Researcher: The surface this nanobody covers takes in a helix, several strands and the surrounding loops of Streptomyces MutT, an 8-oxo-dGTP pyrophosphatase of the NUDIX family.

The target sequence is: MPPEQYAETVMKATAFACLYFTDEHDNPLQLRAVYSRIHPWQLAGGTMDPGERPWETALRECREETGIVFDGPAKLLASVFGQPGREWPYATIGFVFEGGRLTSGQIRSLTLDPAEHDEARVLSMPEWQKLMPRRDFARLEAVVEARRTGTAAFFDSWDWEDQ

The starting nanobody is: EVQLVESGGGLVQPGGSLRLSCAASGFTFSFYRMSWVRQAPGKGLEWIGRIKAHGFGSYNPSLKSLVTISRDNSKNTLYLQMNSLRAEDTATYYCARESPLEKNGKVSPSYMDYWGQGTTVTVSS

Modelled complex:
């Protein structure tokens, strides 16, 4: 079987990458997506374009969505796997990278694209818990813990359609 | 009804340049990400790049040095500038509108929901 014919028979996935930032007190930064009613609060990030590597996507999406040009190393905080669902026929693979701590000045200087995100918030974990669906918050908790321990988290039960 | 109409294709010599246009109607153009995609004869679709509503472009790395995507929101028009064209750039070029999946709003994939009919570029001496 030619390689290109074989490739049609194997699992297909899309991928995303994002950066996790906090303020100087380790309160997470999230952006409010104007296009989502169920999962509005999201880390800066997005879908990998053809020919990109995950780190390149994280840096590009971060610059596009926040104006931040992150120059630190690629340090993984979490990886995710999501099965295909009713509305998206491909699996999803995700990467959450360390973005570091932002100064108050950097937070004030964020530049959002209002067609995609209408707000940025830096909140404590108890405050995020009140605003986020339970599973979304649990994933944020795992990212917070991964930064603290240096051990990346793994999720193989990401479900786009359950919340 | 959403319509996307490409124009500006034609015959060009190797090393030459072309600027393609995509006229958009039937939707609020300034709210949408837009992409260019091409298909060479007998080949699959190849994504060229995207431009967000506020003008940030991102490109297929293999094509980045050859192309520039721009938009004019006041004219509802998307552009593709191609330079230093080669025979392998012979293809039909399509513009497409991108929309994120609403239920997958968490760092979710976008989808090209409307496409133009394409404009053909032939690079030949």
């Amino acid at each position: 079987m030619p390689p290109e014919q074989y490739a049609e028979t194997v699992m297909k996935a899309t991928a995303f990458a994002c950066l996790y930032f906090t303020d100087e007190h380790d309160n997470p930064l999230q952006l409010r997506a104007v296009y989502s009613r169920i999962h509005p609060w999201q880390l800066a990030g997005g879908t990998m374009d053809p020919g990109e590597r995950p780190w390149e996507t994280a840096l590009r999406e971060c610059r596009e969505e926040t104006g931040i040009v992150f120059d630190g190393p690629a340090k993984l905080l979490a990886s995710v796997f999501g099965q295909p669902g009713r509305e998206w026929p491909y699996a999803t693979i995700g990467f959450v990278f360390e973005g570091g701590r932002l100064t108050s000045g950097q937070i004030r200087s964020l530049t959002l694209d209002p067609a995609e995100h209408d707000e940025a918030r830096v909140l404590s974990m108890p405050e995020w818990q009140k605003l986020m669906p339970r599973r979304d918050f649990a994933r944020l908790e795992a990212v917070v813990e991964a930064r603290r321990t240096g051990t990346a988290a793994f999720f193989d039960s990401w479900d786009w359609e359950d919340q | 009804e959403v319509q996307l109409v490409e124009s500006g294709g034609g015959l060009v010599q190797p090393g030459g340049s072309l600027r393609l246009s995509c006229a958009a109607s039937g939707f609020t153009f300034s709210f949408y990400r837009m992409s260019w995609v091409r298909q060479a004869p007998g080949k699959g679709l190849e994504w060229i790049g995207r431009i967000k509503a506020h003008g940030f472009g991102s490109y297929n790395p293999s094509l980045k040095s050859l192309v520039t995507i721009s938009r004019d929101n006041s004219k509802n028009t998307l552009y593709l500038q191609m330079n230093s064209l080669r025979a392998e750039d012979t293809a039909t070029y399509y513009c497409a509108r991108e929309s994120p999946l609403e239920k997958n709003g968490k760092v979710s994939p976008s989808y090209m929901d409307y496409w133009g009919q394409g404009t053909t570029v032939t690079v030949s001496s």

How should I read the comparisons?

Modeller: Every structure, and every gain, loss or lack of effect, is computed rather than measured. Each mutant is compared with the template, the best design so far. Numbering runs sequentially along each chain, not by an antibody scheme.

Researcher: What happens with F31K in CDR1 and K103L in CDR3?

Modeller: Together they are predicted to improve binding, and this mutant becomes the template. The start has no reliable docking position to compare with. Now L103 rests against the target's E87 and W88, while K31 only grazes its A115. Leucine plausibly suits the tryptophan ring, but neither change can be credited separately.

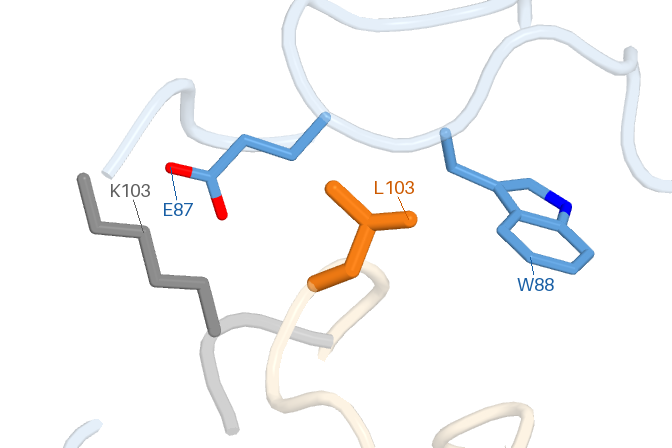
K103L beside target E87 and W88, with the old side chain gray, the new one orange and target residues blue. These views use one predicted model apiece and draw its polar contacts as dashes; only those that persist from model to model count as bonds in the text.

Researcher: And G57T in CDR2?

Modeller: It is predicted to improve binding and is carried forward. Glycine has no lasting contact, and threonine merely brushes the target's E64, so the contacts do not explain the gain.

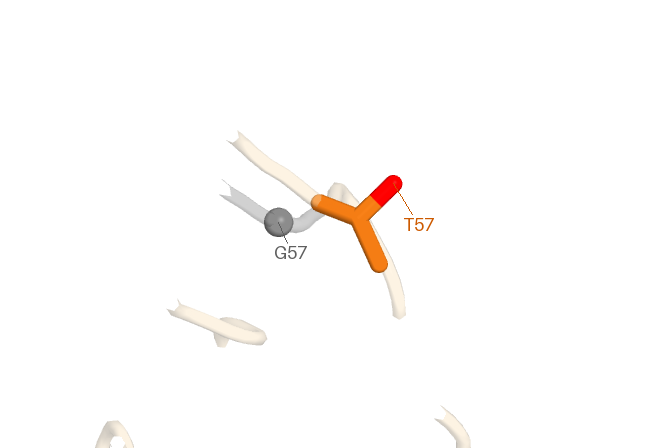
G57T, with no target residue near enough to draw.

Researcher: What about K106F in CDR3?

Modeller: This change is predicted to improve binding, so it joins the template. Lysine hydrogen-bonds through its backbone to the target's Q42 but puts a positive charge near R139. Phenylalanine nestles against target F16, L43, V80, V96, R139 and V143, and pairs its backbone with that of L43. The likely benefit is filling a largely hydrophobic pocket while removing repulsion. Elsewhere, binder E102 gains contact with target I38 and binder S108 bonds to Q42, though binder K52 loses its salt bridge to E116.

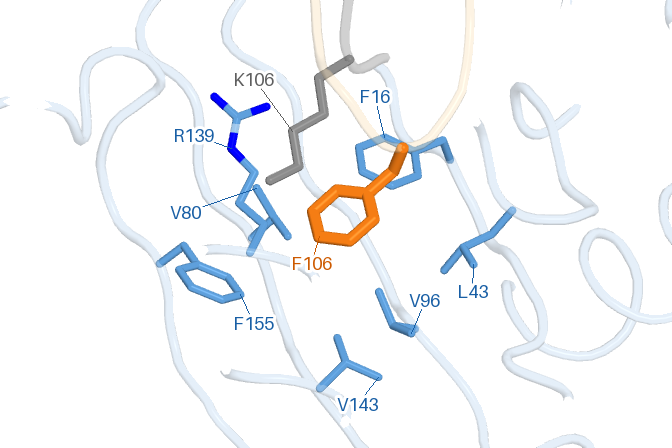
K106F among target F16, L43, V80, V96, R139, V143 and F155, with the old binder laid onto the new pose.

Researcher: How does F56L in CDR2 fare with E102Q in CDR3?

Modeller: Predicted binding is about the same, and the template stays. Leucine keeps the phenylalanine's contact with E64 on the target helix but loses R63. Glutamine still touches target S36, but trades the glutamate's hydrogen bonds to S36 and the R37 and I38 backbone for bonding to the Y35 backbone. Binder K52 regains its bridge to E116, which may offset the losses.

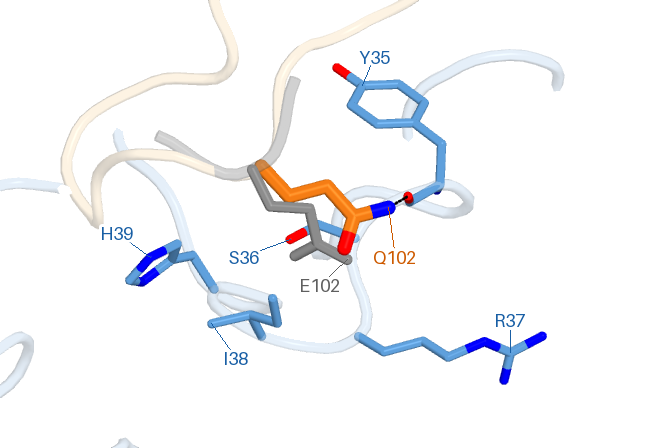
E102Q beside target Y35, S36, R37, I38 and H39.

Researcher: What does R50S do in CDR2?

Modeller: It is predicted to impair binding severely and is dropped. Arginine forms a salt bridge with the target's D49, whereas serine makes no consistent contact. That bridge apparently matters much more than any repulsion from the target's nearby R60.

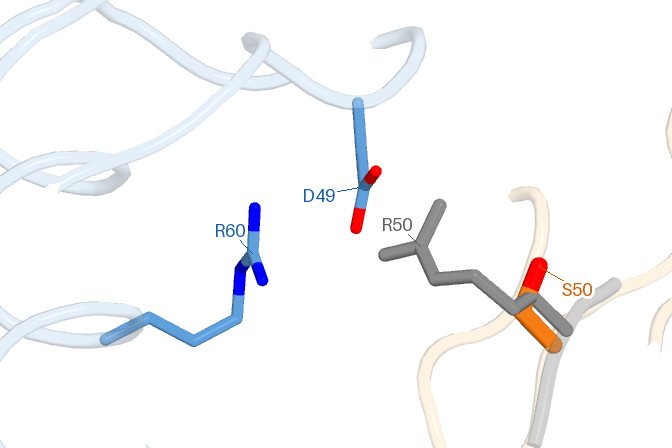
R50S near target D49 and R60.

Researcher: And N104I in CDR3?

Modeller: No real difference in binding is predicted, so asparagine stays. It lies against the target's W158, and isoleucine extends that contact to F16, T92 and W160. Binder E102, however, loses its hydrogen bond to target S36. Covering more hydrophobic surface brings no evident net benefit here.

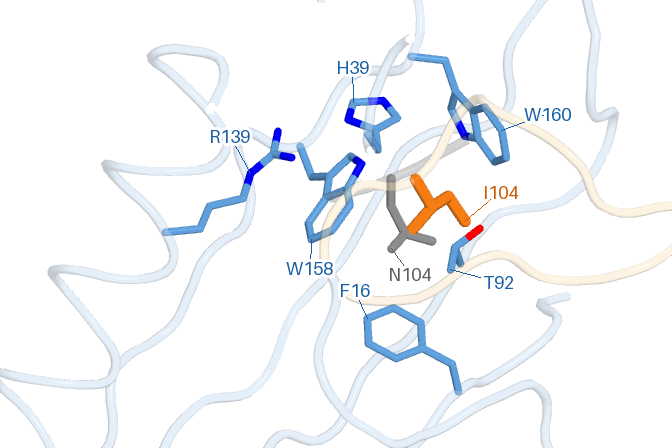
N104I among target F16, H39, T92, R139, W158 and W160.

Researcher: What comes of F56R?

Modeller: This mutant is predicted to impair binding greatly, and the template keeps F56. The ring lies against the target's R63 and E64. Arginine hydrogen-bonds to their backbones but packs only against E64, and binder H54 loses its own bond to the E64 backbone. The new polar contacts seem a poor substitute for a nonpolar side chain on this helix.

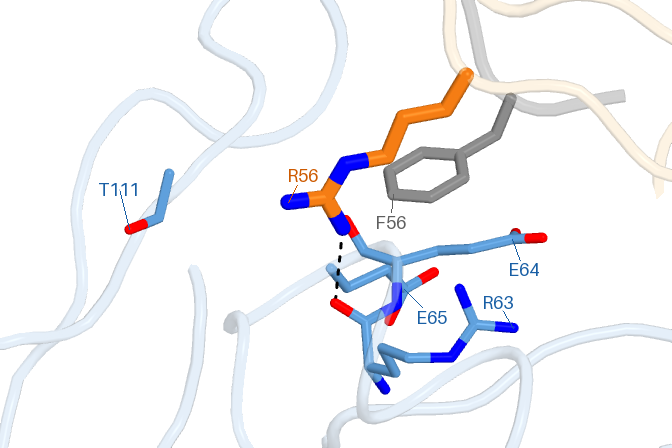
F56R beside target R63, E64, E65 and T111.

Researcher: How about N104R?

Modeller: Binding is expected to hold level, and the change is not kept. Arginine leans on the target's W160, where asparagine leans on W158, apparently an even trade between tryptophans.

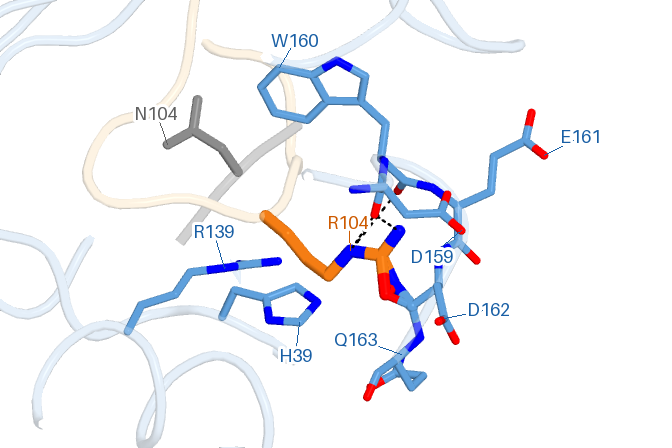
N104R near target H39, R139 and the stretch from D159 to Q163.

Researcher: Suppose K52Y in CDR2 is combined with N104L?

Modeller: The pair leaves predicted binding essentially unchanged, so the template stands. Tyrosine gives up the lysine's salt bridges to target E61 and E64, but stays against E64 and hydrogen-bonds to R60, whose charge the lysine shares. Binder R33 picks up bridges to target E61 and E65, which may compensate. Leucine at 104 exchanges the target's W158 for F16 and W160.

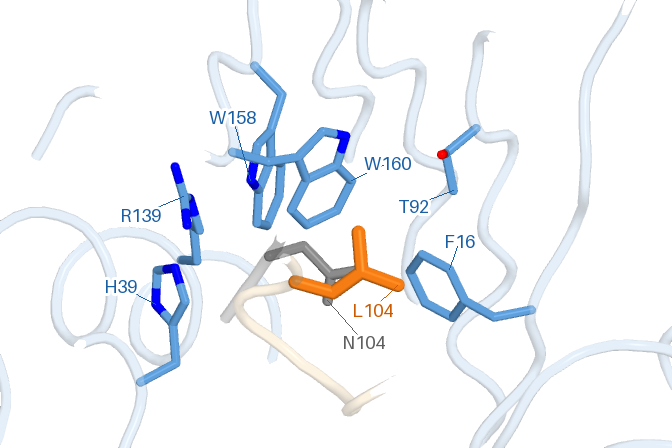
N104L among target F16, H39, T92, R139, W158 and W160.

Researcher: What is the effect of F106M?

Modeller: It is predicted to be neutral for binding, and F106 remains. Methionine still reaches the target's F16, V96 and R139, but loses L43, V80 and V143, along with the backbone bond to L43. Its flexible, nonpolar chain may fill enough of the pocket to stand in for the ring.

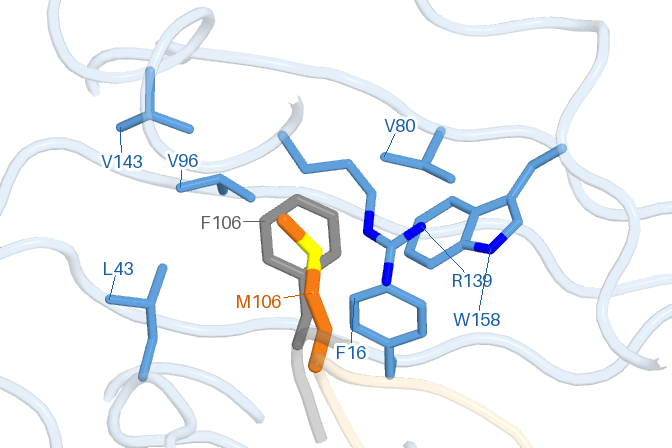
F106M among target F16, L43, V80, V96, R139, V143 and W158.

Researcher: And G105S with S108R, both in CDR3?

Modeller: Modelled binding hardly shifts, and neither is carried forward. Position 105 only skims the target near H39, Q42 and R139, as either glycine or serine. At 108, arginine keeps the contact with target Y35 and rests on Q42 in place of the serine's hydrogen bonds to it, which suggests those bonds are replaceable.

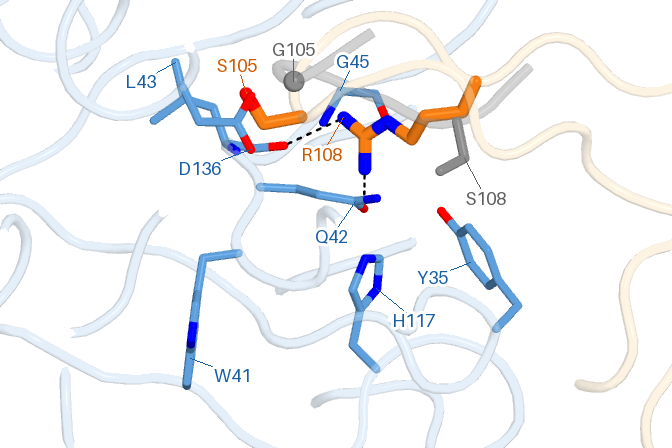
S108R and G105S near target Y35, W41, Q42, L43, G45, H117 and D136.

Researcher: What about S110F, further along CDR3?

Modeller: That is predicted to improve binding, giving a new template. Serine scarcely reaches the target's T47, whereas phenylalanine settles against its Y35, so aromatic packing is a likely source of the gain. Binder N104 also gains a hydrogen bond to target W158, while binder E102 loses its packing against I38.

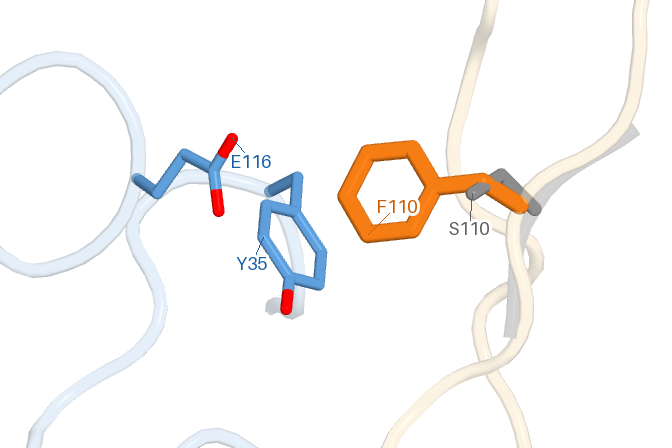
S110F beside target Y35 and E116.

Researcher: How does P100A in CDR3 compare?

Modeller: The prediction is for similar binding, so proline stays. Both residues touch the target's Y35, suggesting that this contact does not need the proline ring.

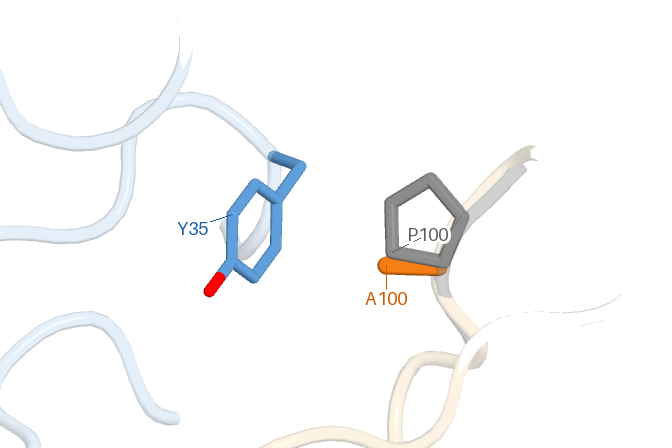
P100A beside target Y35.

Researcher: And F106L?

Modeller: Leucine is predicted to impair binding and is not adopted. It keeps the target's F16, L43 and W158 and the backbone bond to L43, but loses V96, R139, V143 and F155. Binder N104 also loses backbone hydrogen bonds to R139 and W158. Since the tolerated methionine still touches V96 and R139, reach and shape probably matter as well as hydrophobicity.

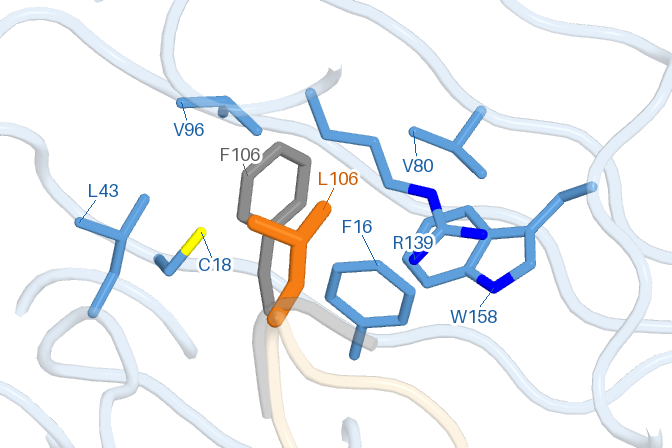
F106L among target F16, C18, L43, V80, V96, R139 and W158.

Researcher: What happens when F56E accompanies F106M?

Modeller: The combination is predicted to impair binding sharply, and the template is retained. Glutamate loses the ring's contact with target R63 and sets a negative charge against E64. Methionine again touches a smaller part of the target pocket: F16, V96 and R139. F106M alone is neutral on an earlier template, so F56E is the likelier cause. With arginine also faring badly at 56, the position seems to disfavor either charge.

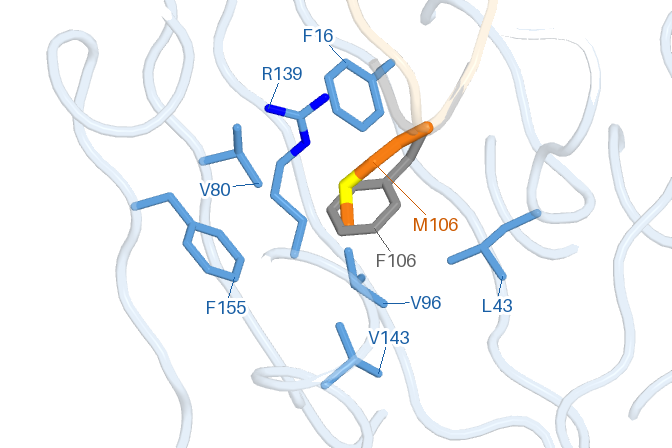
F106M among target F16, L43, V80, V96, R139, V143 and F155.

Researcher: What does K52D do?

Modeller: It is predicted to impair binding by a wide margin, so lysine stays. The salt bridges to target E61 and E64 vanish, and aspartate sits near the acidic E64 and D113. Binder N104 also loses its hold on target H39 and R139. Tyrosine at 52 is tolerated alongside N104L without those bridges, so repulsion is probably much of the problem.

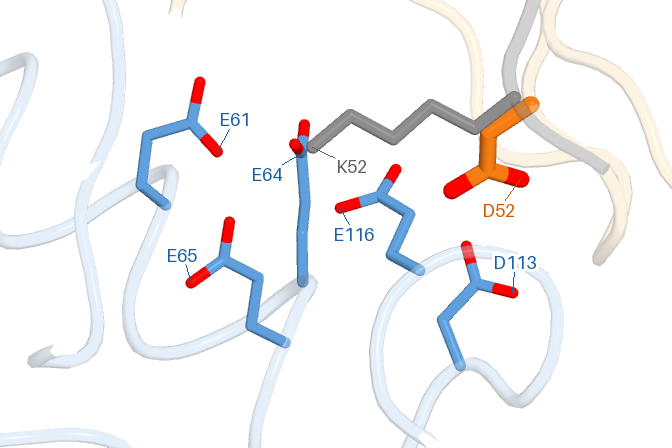
K52D near target E61, E64, E65, D113 and E116.

Researcher: And N104V?

Modeller: Binding is predicted to be much the same, and the template is unaltered. Here the asparagine side chain hydrogen-bonds to target R139 and W158 and to the backbone of D159 and D162. Valine cannot, yet it keeps the packing against H39 and W160 and the backbone bonds to W158 and W160. The side-chain bonds therefore appear dispensable.

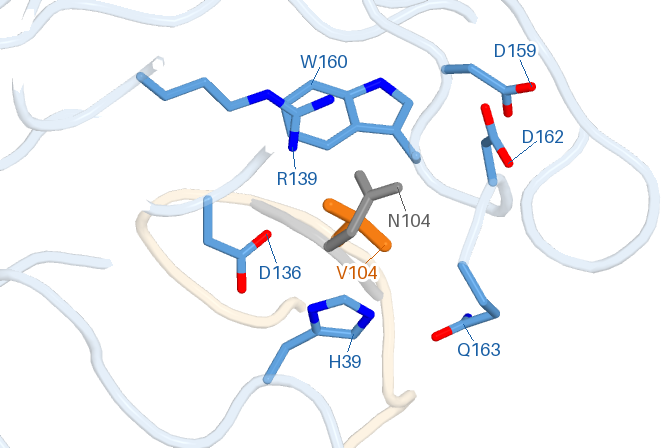
N104V near target H39, D136, R139, D159, W160, D162 and Q163.

Researcher: Which design is best overall?

Modeller: The one carrying F31K, G57T, K103L, K106F and S110F. Together these changes are predicted to improve binding greatly over the start, and the interface is modelled with confidence.

Its sequence is: EVQLVESGGGLVQPGGSLRLSCAASGFTFSKYRMSWVRQAPGKGLEWIGRIKAHGFTSYNPSLKSLVTISRDNSKNTLYLQMNSLRAEDTATYYCARESPLELNGFVSPFYMDYWGQGTTVTVSS

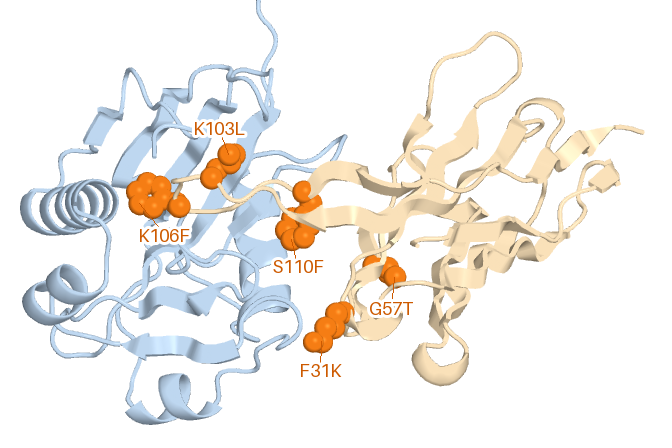
The whole final complex, with the target pale blue, the binder pale orange and side chains that differ from the start as orange spheres.

Researcher: So what does this target want from a binder?

Modeller: The predictions favor a CDR3 with well-placed hydrophobic side chains. Phenylalanine at 106 fills the target pocket around F16, L43 and V96; methionine can substitute, but leucine and lysine do less well. Phenylalanine at 110 covers the target's Y35. L103 lies on target W88 and W160, though its benefit is never separated from that of F31K. Position 104 accepts varied side chains without gain, and 100 accepts alanine.

In CDR2, they favor arginine at 50 to pair with the target's D49, and lysine at 52 facing its E61 and E64, with tyrosine a possible alternative. Position 56 suits a nonpolar residue against the helix, phenylalanine or perhaps leucine, and threonine is preferred to glycine at 57 for unclear reasons. The main things to avoid are losing the salt bridge at 50, an acidic residue at 52, and a charge of either sign at 56.